Researcher: The target is UPF0102 protein EOI86_13195 from Alphaproteobacteria: MSDTRKQAERRGRWAETFAFLYLVAKGYRPVARRLKTPVGELDLVMRRGEILAVVEVKARPSLDLAAEAISPRQWQRLMRAVEWLTAGRPALARLAIRFDAVLVSGVSIRHVKDAWRP

The starting nanobody, numbered sequentially along its chain, is: QVQLQESGGGLVQAGGSLRLSCTVSGRTSSFSTMGWFRQAAGKGREFVAAMSLFLGRTYHTDSVKGRFTISKDSAKNTMYLQMNSLKPEDTAVYYCAHNERTFGGIAEKFFDNWGQGTQVTVSS

This is the structural model for those sequences.
């Protein structure tokens, strides 16, 4: 693995931790982090009240570039992963699901609620 | 824009069965949740059952589990509530409701479109 790739992975881990702490400070409670599912990995699954927020962290050199990383292709994977996650957990299955992005650029952070809504 | 019409209510003896229908007209999202709520005289409206259209997942309140079944006929754009083993406690006005704002979620506040209701009366 190249040094450039290793640096990008470290940046991603840093951004995910930053996003996690940011959301906790906003009153979200953790449900899962880096959750492996049969259809891929979910970055963060957080809860606040009756909302289950499935959060993808996008880290780029600018917030505009991070926003451009929100891909419509992720939508179907996210839905299938949530279906799997909630199938055996009735307390989570009752919650309203929201698909959010957290955009990170250095120390800049922006929480985008409902980033994936068709 | 979305309009809901309930039918199938009526008078039935305890132990009997009824099937409620909710016909949906207008545009619906594949991410909608459809639900049934009921309101007994002098009480607040309470959740009965719901279905997430995208996930195909159903939810039932504990007091109706095993007796009521929610289902959908996509060809007729109609949701059903099959009510078996009816009890006098099930007497209420039953409302069909629709939620396009969230994916899943069964709290009343998430539902923004409602039918006019149909009376179900269960005699002992």
């Amino acid at each position: 693995m190249s040094d450039t790739r290793k640096q990008a992975e470290r940046r991603g881990r840093w951004a995910e931790t930053f996003a996690f702490l940011y959301l906790v400070a906003k009153g979200y409670r953790p449900v899962a982090r880096r959750l492996k599912t049969p259809v891929g990995e979910l970055d963060l699954v957080m809860r606040r009240g009756e909302i289950l927020a499935v959060v993808e962290v996008k880290a780029r050199p600018s917030l505009d570039l991070a926003a451009e990383a929100i891909s419509p292709r992720q939508w179907q994977r996210l839905m299938r992963a949530v279906e799997w996650l909630t199938a055996g957990r009735p307390a989570l299955a009752r919650l309203a699901i929201r698909f959010d992005a957290v955009l990170v650029s250095g120390v800049s952070i922006r929480h985008v609620k409902d980033a994936w809504r068709p | 824009q979305v309009q809901l019409q309930e039918s199938g209510g009526g008078l039935v003896q305890a132990g009997g069965s009824l099937r409620l229908s909710c016909t949906v007209s207008g545009r619906t999202s594949s991410f909608s949740t459809m639900g049934w709520f009921r309101q007994a005289a002098g009480k607040g409206r309470e959740f009965v059952a719901a279905m997430s259209l995208f996930l195909g997942r159903t939810y039932h309140t504990d007091s109706v589990k095993g007796r009521f079944t929610i289902s959908k006929d996509s060809a007729k754009n109609t949701m059903y509530l099959q009510m078996n083993s009816l009890k006098p406690e099930d007497t209420a006005v039953y409302y069909c409701a629709h939620n396009e704002r969230t994916f899943g979620g069964i709290a009343e506040k998430f539902f923004d479109n409602w039918g006019q209701g149909t009376q179900v009366t269960v005699s002992s």

Modeller: All structures and binding effects here are predicted by computation rather than measured in a laboratory.

Researcher: What does the first round, p.Phe103Ile + p.Gly105Pro in the binder's CDR3, do?

Modeller: Predicted affinity decreases, and no reliable pose emerges. In the parent, Phe103 packs against the target's Trp75, Ile97, Phe99 and Arg117, while the backbones of Phe103 and Gly105 hydrogen-bond to those of target Ile97 and Leu95. Proline restricts the backbone and lacks an amide hydrogen, which may disturb this pairing.

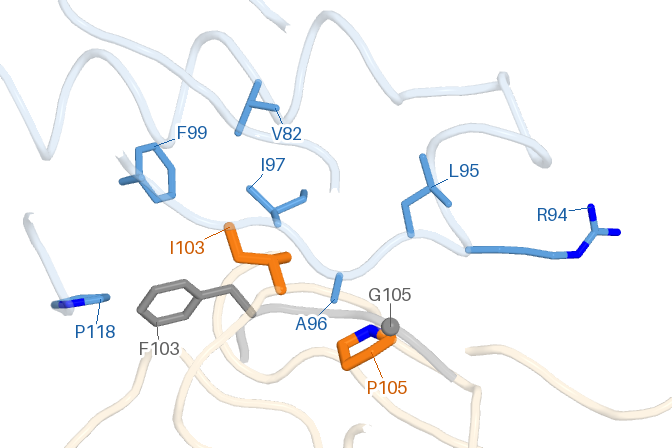
The p.Phe103Ile + p.Gly105Pro sites near target Leu95, Ile97 and Phe99, with old side chains gray, new ones orange and target residues blue. These views use one predicted model apiece and draw its polar contacts as dashes; only those that persist from model to model count as bonds in the text.

Researcher: And p.Phe103Ile alone?

Modeller: Predicted affinity increases, making this the parent. Ile103 keeps the backbone bond and the packing on target Ile97 and Phe99, trading Trp75 and Arg117 for Pro118. A compact, branched side chain seems to suit this hydrophobic patch, and the comparison points to proline as the earlier problem.

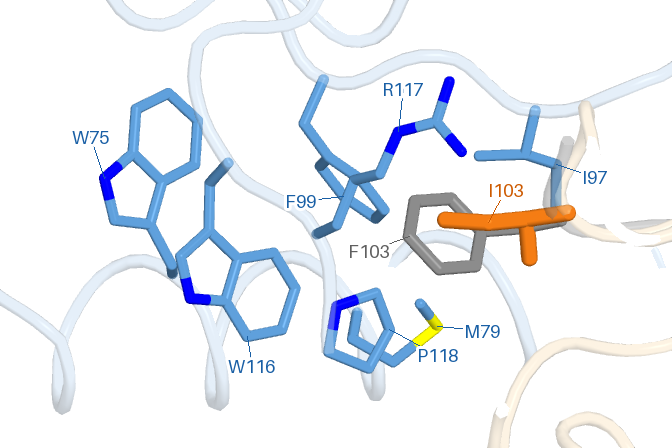
The p.Phe103Ile site beside target Trp75, Ile97, Phe99 and Pro118.

Researcher: How about p.Thr28Ile + p.Ser30Glu in CDR1?

Modeller: The pair decreases predicted affinity and is dropped. Neither position holds a steady target contact before or after. Binder Ala107 loses its packing on target Glu50, so the effect may be indirect.

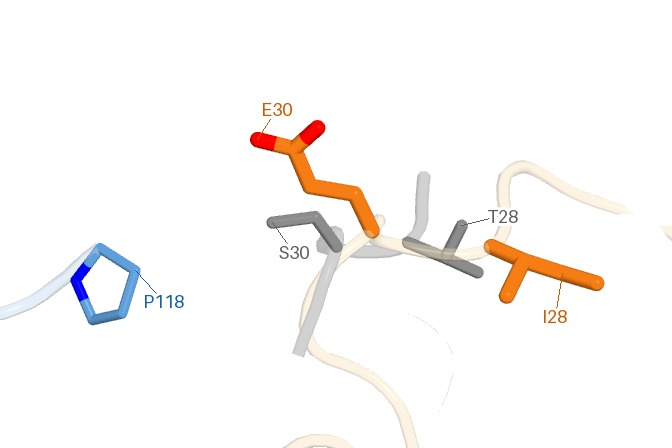
The p.Thr28Ile + p.Ser30Glu sites with target Pro118.

Researcher: What happens with p.Arg57Phe + p.Thr102Ile, in CDR2 and CDR3?

Modeller: Predicted affinity decreases sharply, and the binder's placement becomes uncertain. The parent's Arg57 hydrogen-bonds to target Thr86 and the backbone of Glu83, both helical residues, which a phenylalanine side chain cannot do. Thr102 rests on target Ala96, where isoleucine adds bulk. Either mutation could be responsible.

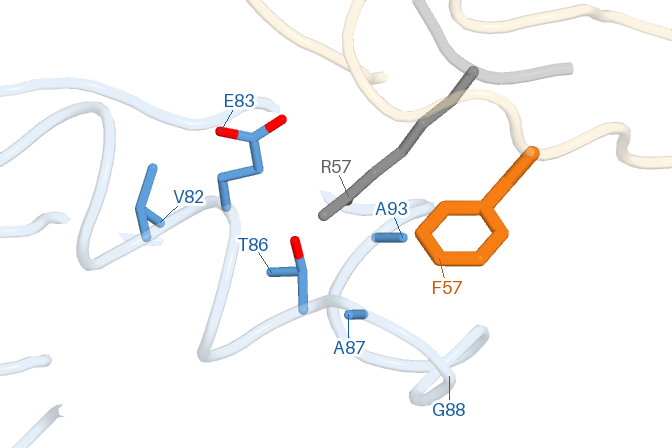
The p.Arg57Phe site near target Glu83, Thr86 and Ala87.

Researcher: And p.Tyr59Trp + p.Gly104Met, in the same loops?

Modeller: There is a large decrease in predicted affinity, with no dependable pose. Binder Tyr59 packs on target Ala93 and hydrogen-bonds to its backbone, while Gly104 only grazes Leu95 and Ala96. Tryptophan removes the hydroxyl, and methionine may crowd the target's strand.

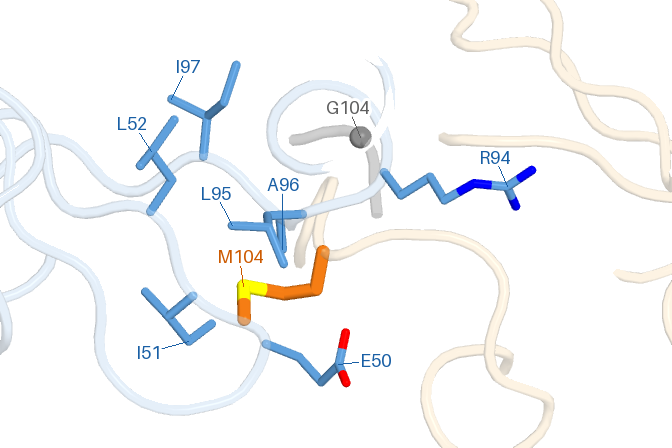
The p.Gly104Met variant laid onto the earlier pose, near target Leu95 and Ala96.

Researcher: What does p.Ile103Trp give?

Modeller: Predicted affinity decreases greatly, and the complex is no longer modelled with confidence. Tryptophan is probably too bulky for the spot Ile103 fills against target Ile97, Phe99 and Pro118, consistent with isoleucine also outperforming phenylalanine.

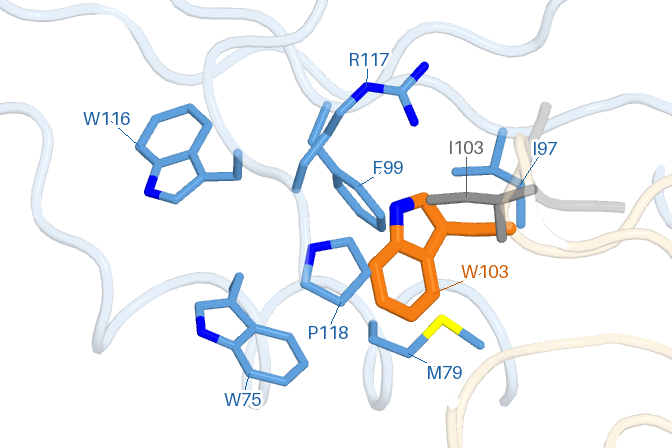
The p.Ile103Trp site among target Ile97, Phe99 and Pro118.

Researcher: How does p.Phe31Gln + p.Gly104Val, in CDR1 and CDR3, fare?

Modeller: It brings a steep decrease in predicted affinity and leaves the pose unresolved. Glutamine puts a polar group where binder Phe31 packed on target Pro118. Valine, like methionine, may intrude where Gly104 skirts the strand, though neither replacement of this glycine appears alone.

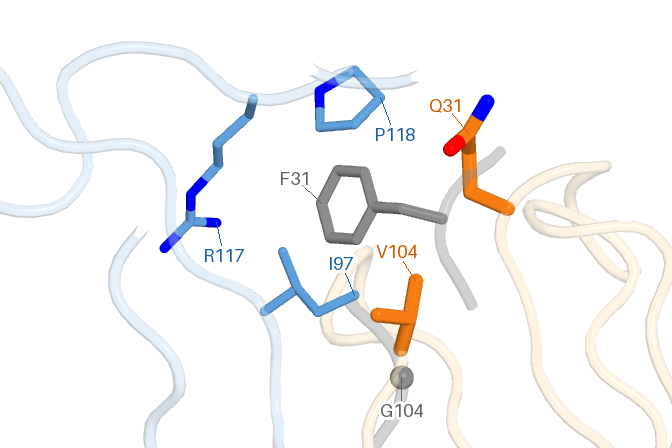
The p.Phe31Gln + p.Gly104Val sites with target Ile97, Arg117 and Pro118.

Researcher: What about p.Phe54Leu + p.Gly105Lys, in CDR2 and CDR3?

Modeller: Predicted affinity decreases heavily, without a trustworthy pose. Leucine removes the binder ring that lies against target Met79 and Pro118. Gly105 now only brushes target Arg94, Leu95 and Ala96, but may be valuable for its small size or flexibility. Their contributions cannot be separated.

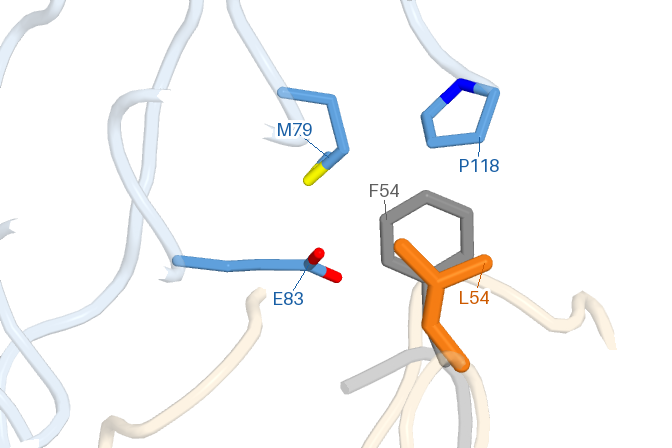
The p.Phe54Leu variant laid onto the earlier pose, beside target Met79, Glu83 and Pro118.

Researcher: And p.Phe31Val + p.Ile106Val, in CDR1 and CDR3?

Modeller: Together they increase predicted affinity, and both carry forward. Val31 still packs on target Pro118, and Val106 retains both the packing and the backbone hydrogen bond with target Arg94. Smaller hydrophobic side chains appear sufficient, but these unchanged contacts don't explain the gain.

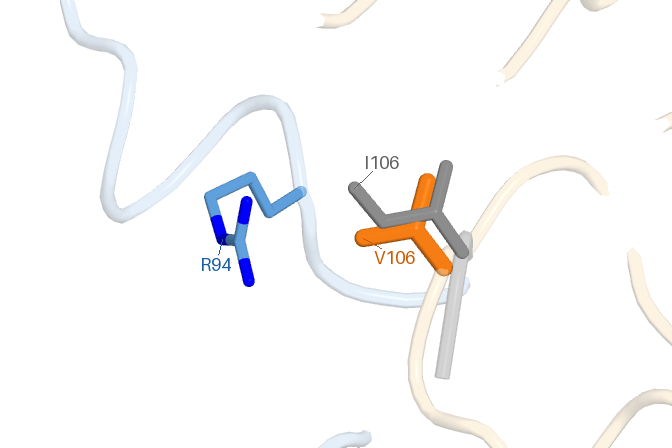
The p.Ile106Val site beside target Arg94.

Researcher: What follows from p.Phe110Leu in CDR3?

Modeller: Predicted affinity decreases. Phe110 covers the target's Glu50, Ile51 and Ala96, whereas leucine reaches only Glu50, suggesting that the broad ring is needed to span this surface. Binder Arg57 also loses its bond to the target's Glu83 backbone.

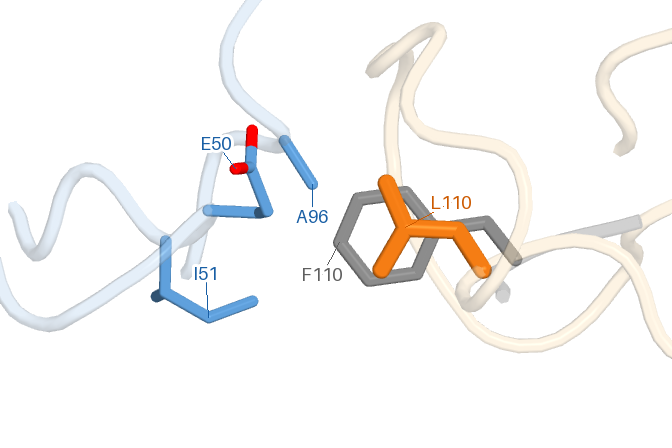
The p.Phe110Leu site beside target Glu50, Ile51 and Ala96.

Researcher: How about p.Ile103Leu + p.Gly105Thr?

Modeller: A large decrease in predicted affinity follows, and no convincing pose remains. Leucine branches differently from isoleucine and may sit poorly against target Ile97 and Phe99. Threonine, like proline and lysine before it, replaces a binder glycine lying close to the target's strand, which makes it a suspect too.

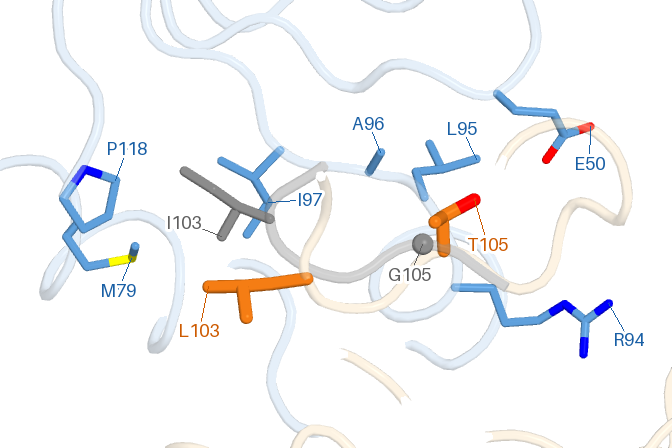
The p.Ile103Leu + p.Gly105Thr variant laid onto the earlier pose, near target Leu95, Ala96, Ile97 and Pro118.

Researcher: What does p.Thr28Ile + p.Thr33Asn in CDR1 do?

Modeller: Predicted affinity increases, so this becomes the parent. Neither position touches the target steadily in either form, and binder Val31 even loses its contact with target Pro118. The contacts offer no explanation, though a change in loop shape is possible.

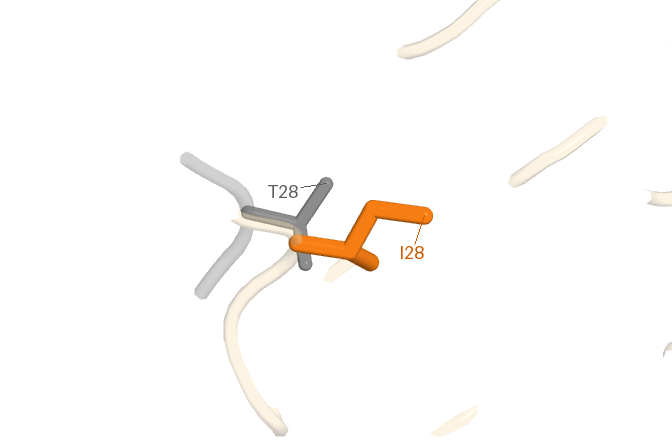
The p.Thr28Ile site, with no target residue close enough to draw.

Researcher: And p.Ile28Thr + p.Leu53Ser, in CDR1 and CDR2?

Modeller: This decreases predicted affinity substantially. Neither position has a steady target contact before or after, but binder Phe54 leaves target Pro118 for Glu83 and Ile97. Leu53 may help position its aromatic neighbour, although the reversion at 28 could also contribute.

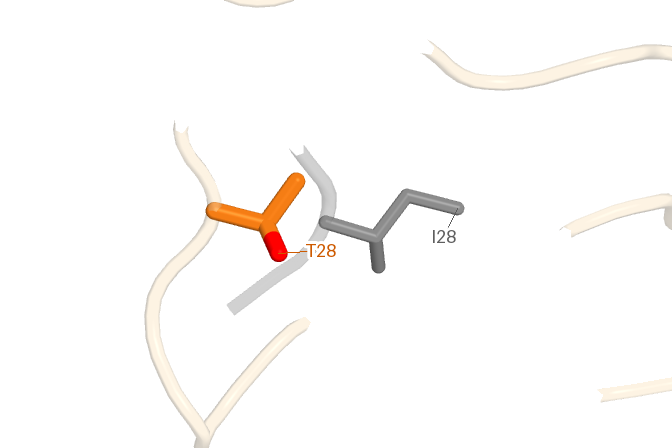
The p.Ile28Thr site, with no target residue near enough to show.

Researcher: What about p.Leu55Phe in CDR2?

Modeller: Predicted affinity decreases markedly. Leu55 packs against target Glu83, and phenylalanine keeps that contact while also reaching Ile97. Extra contact need not mean a better fit, and the rigid ring may crowd this site.

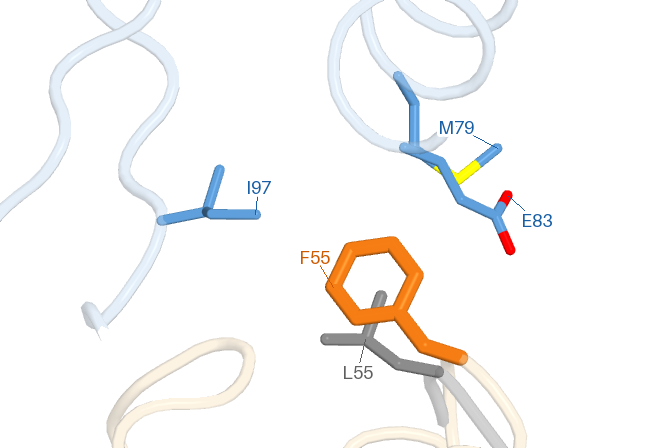
The p.Leu55Phe site near target Met79, Glu83 and Ile97.

Researcher: How does p.Phe54Pro + p.Phe110Tyr turn out?

Modeller: The result is a large decrease in predicted affinity. Pro54 merely skims target Met79 and Glu83, giving up the ring's packing on Met79 and Pro118. Tyr110 retains target Ile51 and Ala96, and swaps packing on Glu50 for a hydrogen bond to its backbone. The loss at 54 seems the likelier cause, but it is not isolated.

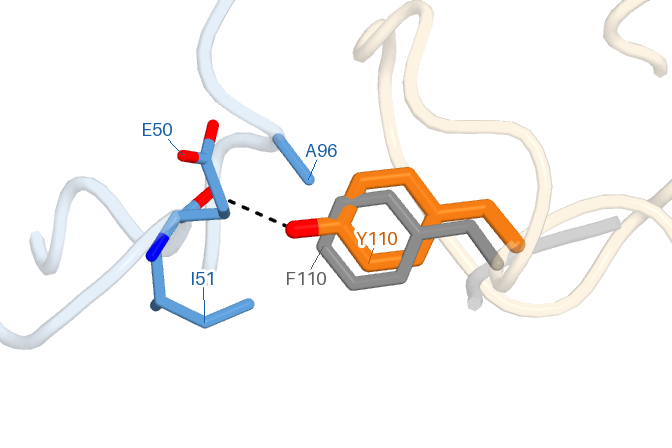
The p.Phe110Tyr site beside target Glu50, Ile51 and Ala96.

Researcher: And p.Arg57Asp + p.Tyr59Asp in CDR2?

Modeller: Predicted affinity decreases strongly, with no reliable placement. The parent's Arg57 bonds to target Glu83 and Thr86, while Tyr59 bonds to Ala93 and packs on Ala93 and Arg94. Aspartates probably lack the reach and hydrogen-bond donors for these roles, and negative charge near Glu83 may be unwelcome.

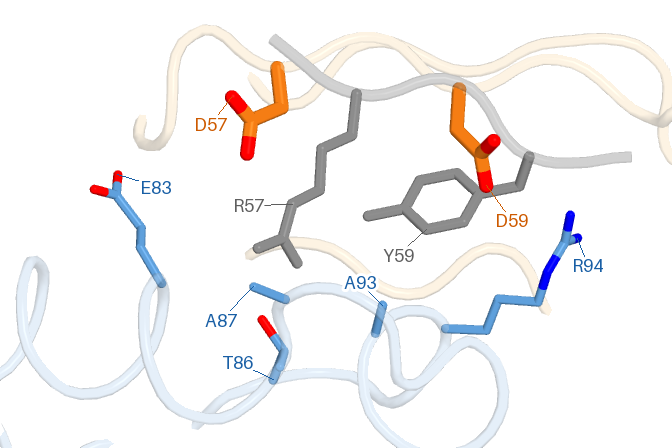
The p.Arg57Asp + p.Tyr59Asp sites near target Glu83, Thr86, Ala93 and Arg94.

Researcher: What does p.Phe54Tyr do?

Modeller: Predicted affinity is essentially unchanged, and the parent stays. Tyrosine packs on target Met79 and Pro118 just as phenylalanine does, suggesting that the ring does the work and the hydroxyl is simply tolerated.

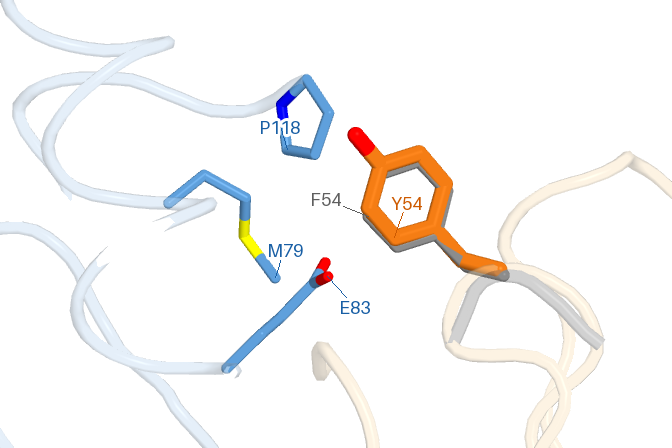
The p.Phe54Tyr site beside target Met79, Glu83 and Pro118.

Researcher: And p.Leu55Val?

Modeller: Predicted affinity decreases. The shorter valine loses leucine's packing on target Glu83, making only glancing contact there and at Met79. Taken with the phenylalanine result, this suggests a narrow size preference.

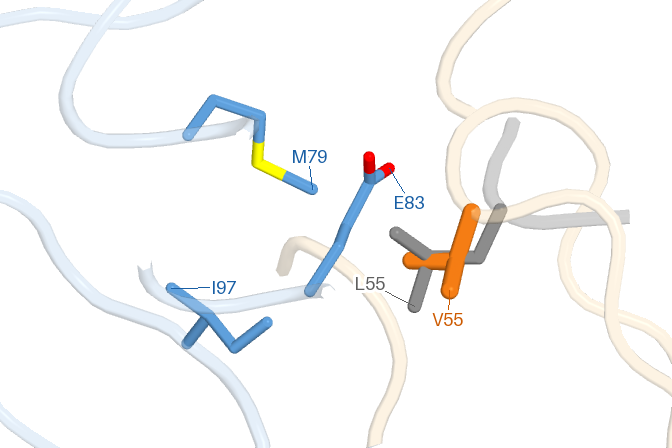
The p.Leu55Val site near target Met79, Glu83 and Ile97.

Researcher: Which design is best overall?

Modeller: The one carrying p.Thr28Ile + p.Phe31Val + p.Thr33Asn + p.Phe103Ile + p.Ile106Val. Its predicted affinity is far above the starting design's, and its interface is confidently modelled. Its sequence is: QVQLQESGGGLVQAGGSLRLSCTVSGRISSVSNMGWFRQAAGKGREFVAAMSLFLGRTYHTDSVKGRFTISKDSAKNTMYLQMNSLKPEDTAVYYCAHNERTIGGVAEKFFDNWGQGTQVTVSS

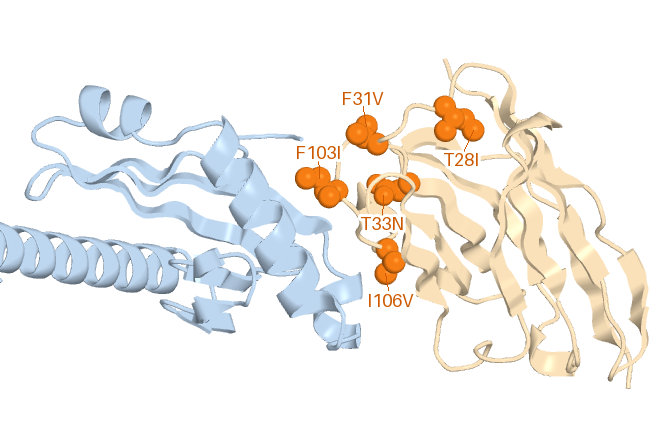
The final complex, with the target pale blue, the binder pale orange and side chains that differ from the start as orange spheres.

Researcher: So what does this target want from a binder?

Modeller: The predictions favor a CDR3 that pairs its backbone with target Ile97 and Arg94, through binder positions 103 and 106. They favor isoleucine at 103 against the Ile97, Phe99 and Pro118 patch, a modest hydrophobic residue such as valine at 106, and phenylalanine at 110 across Glu50, Ile51 and Ala96.

In CDR2, they favor phenylalanine or tyrosine at 54 against target Met79 and Pro118, and leucine at 55 against Glu83. Arg57 and Tyr59 supply hydrogen bonds to the target's helical residues and look worth keeping, as do Gly104 and Gly105, although evidence for these comes from paired mutations. CDR1 appears to matter indirectly.

The predictions argue against large rings at 55 or 103, smaller side chains at 55 or 110, proline at 105, and an acidic pair at 57 and 59.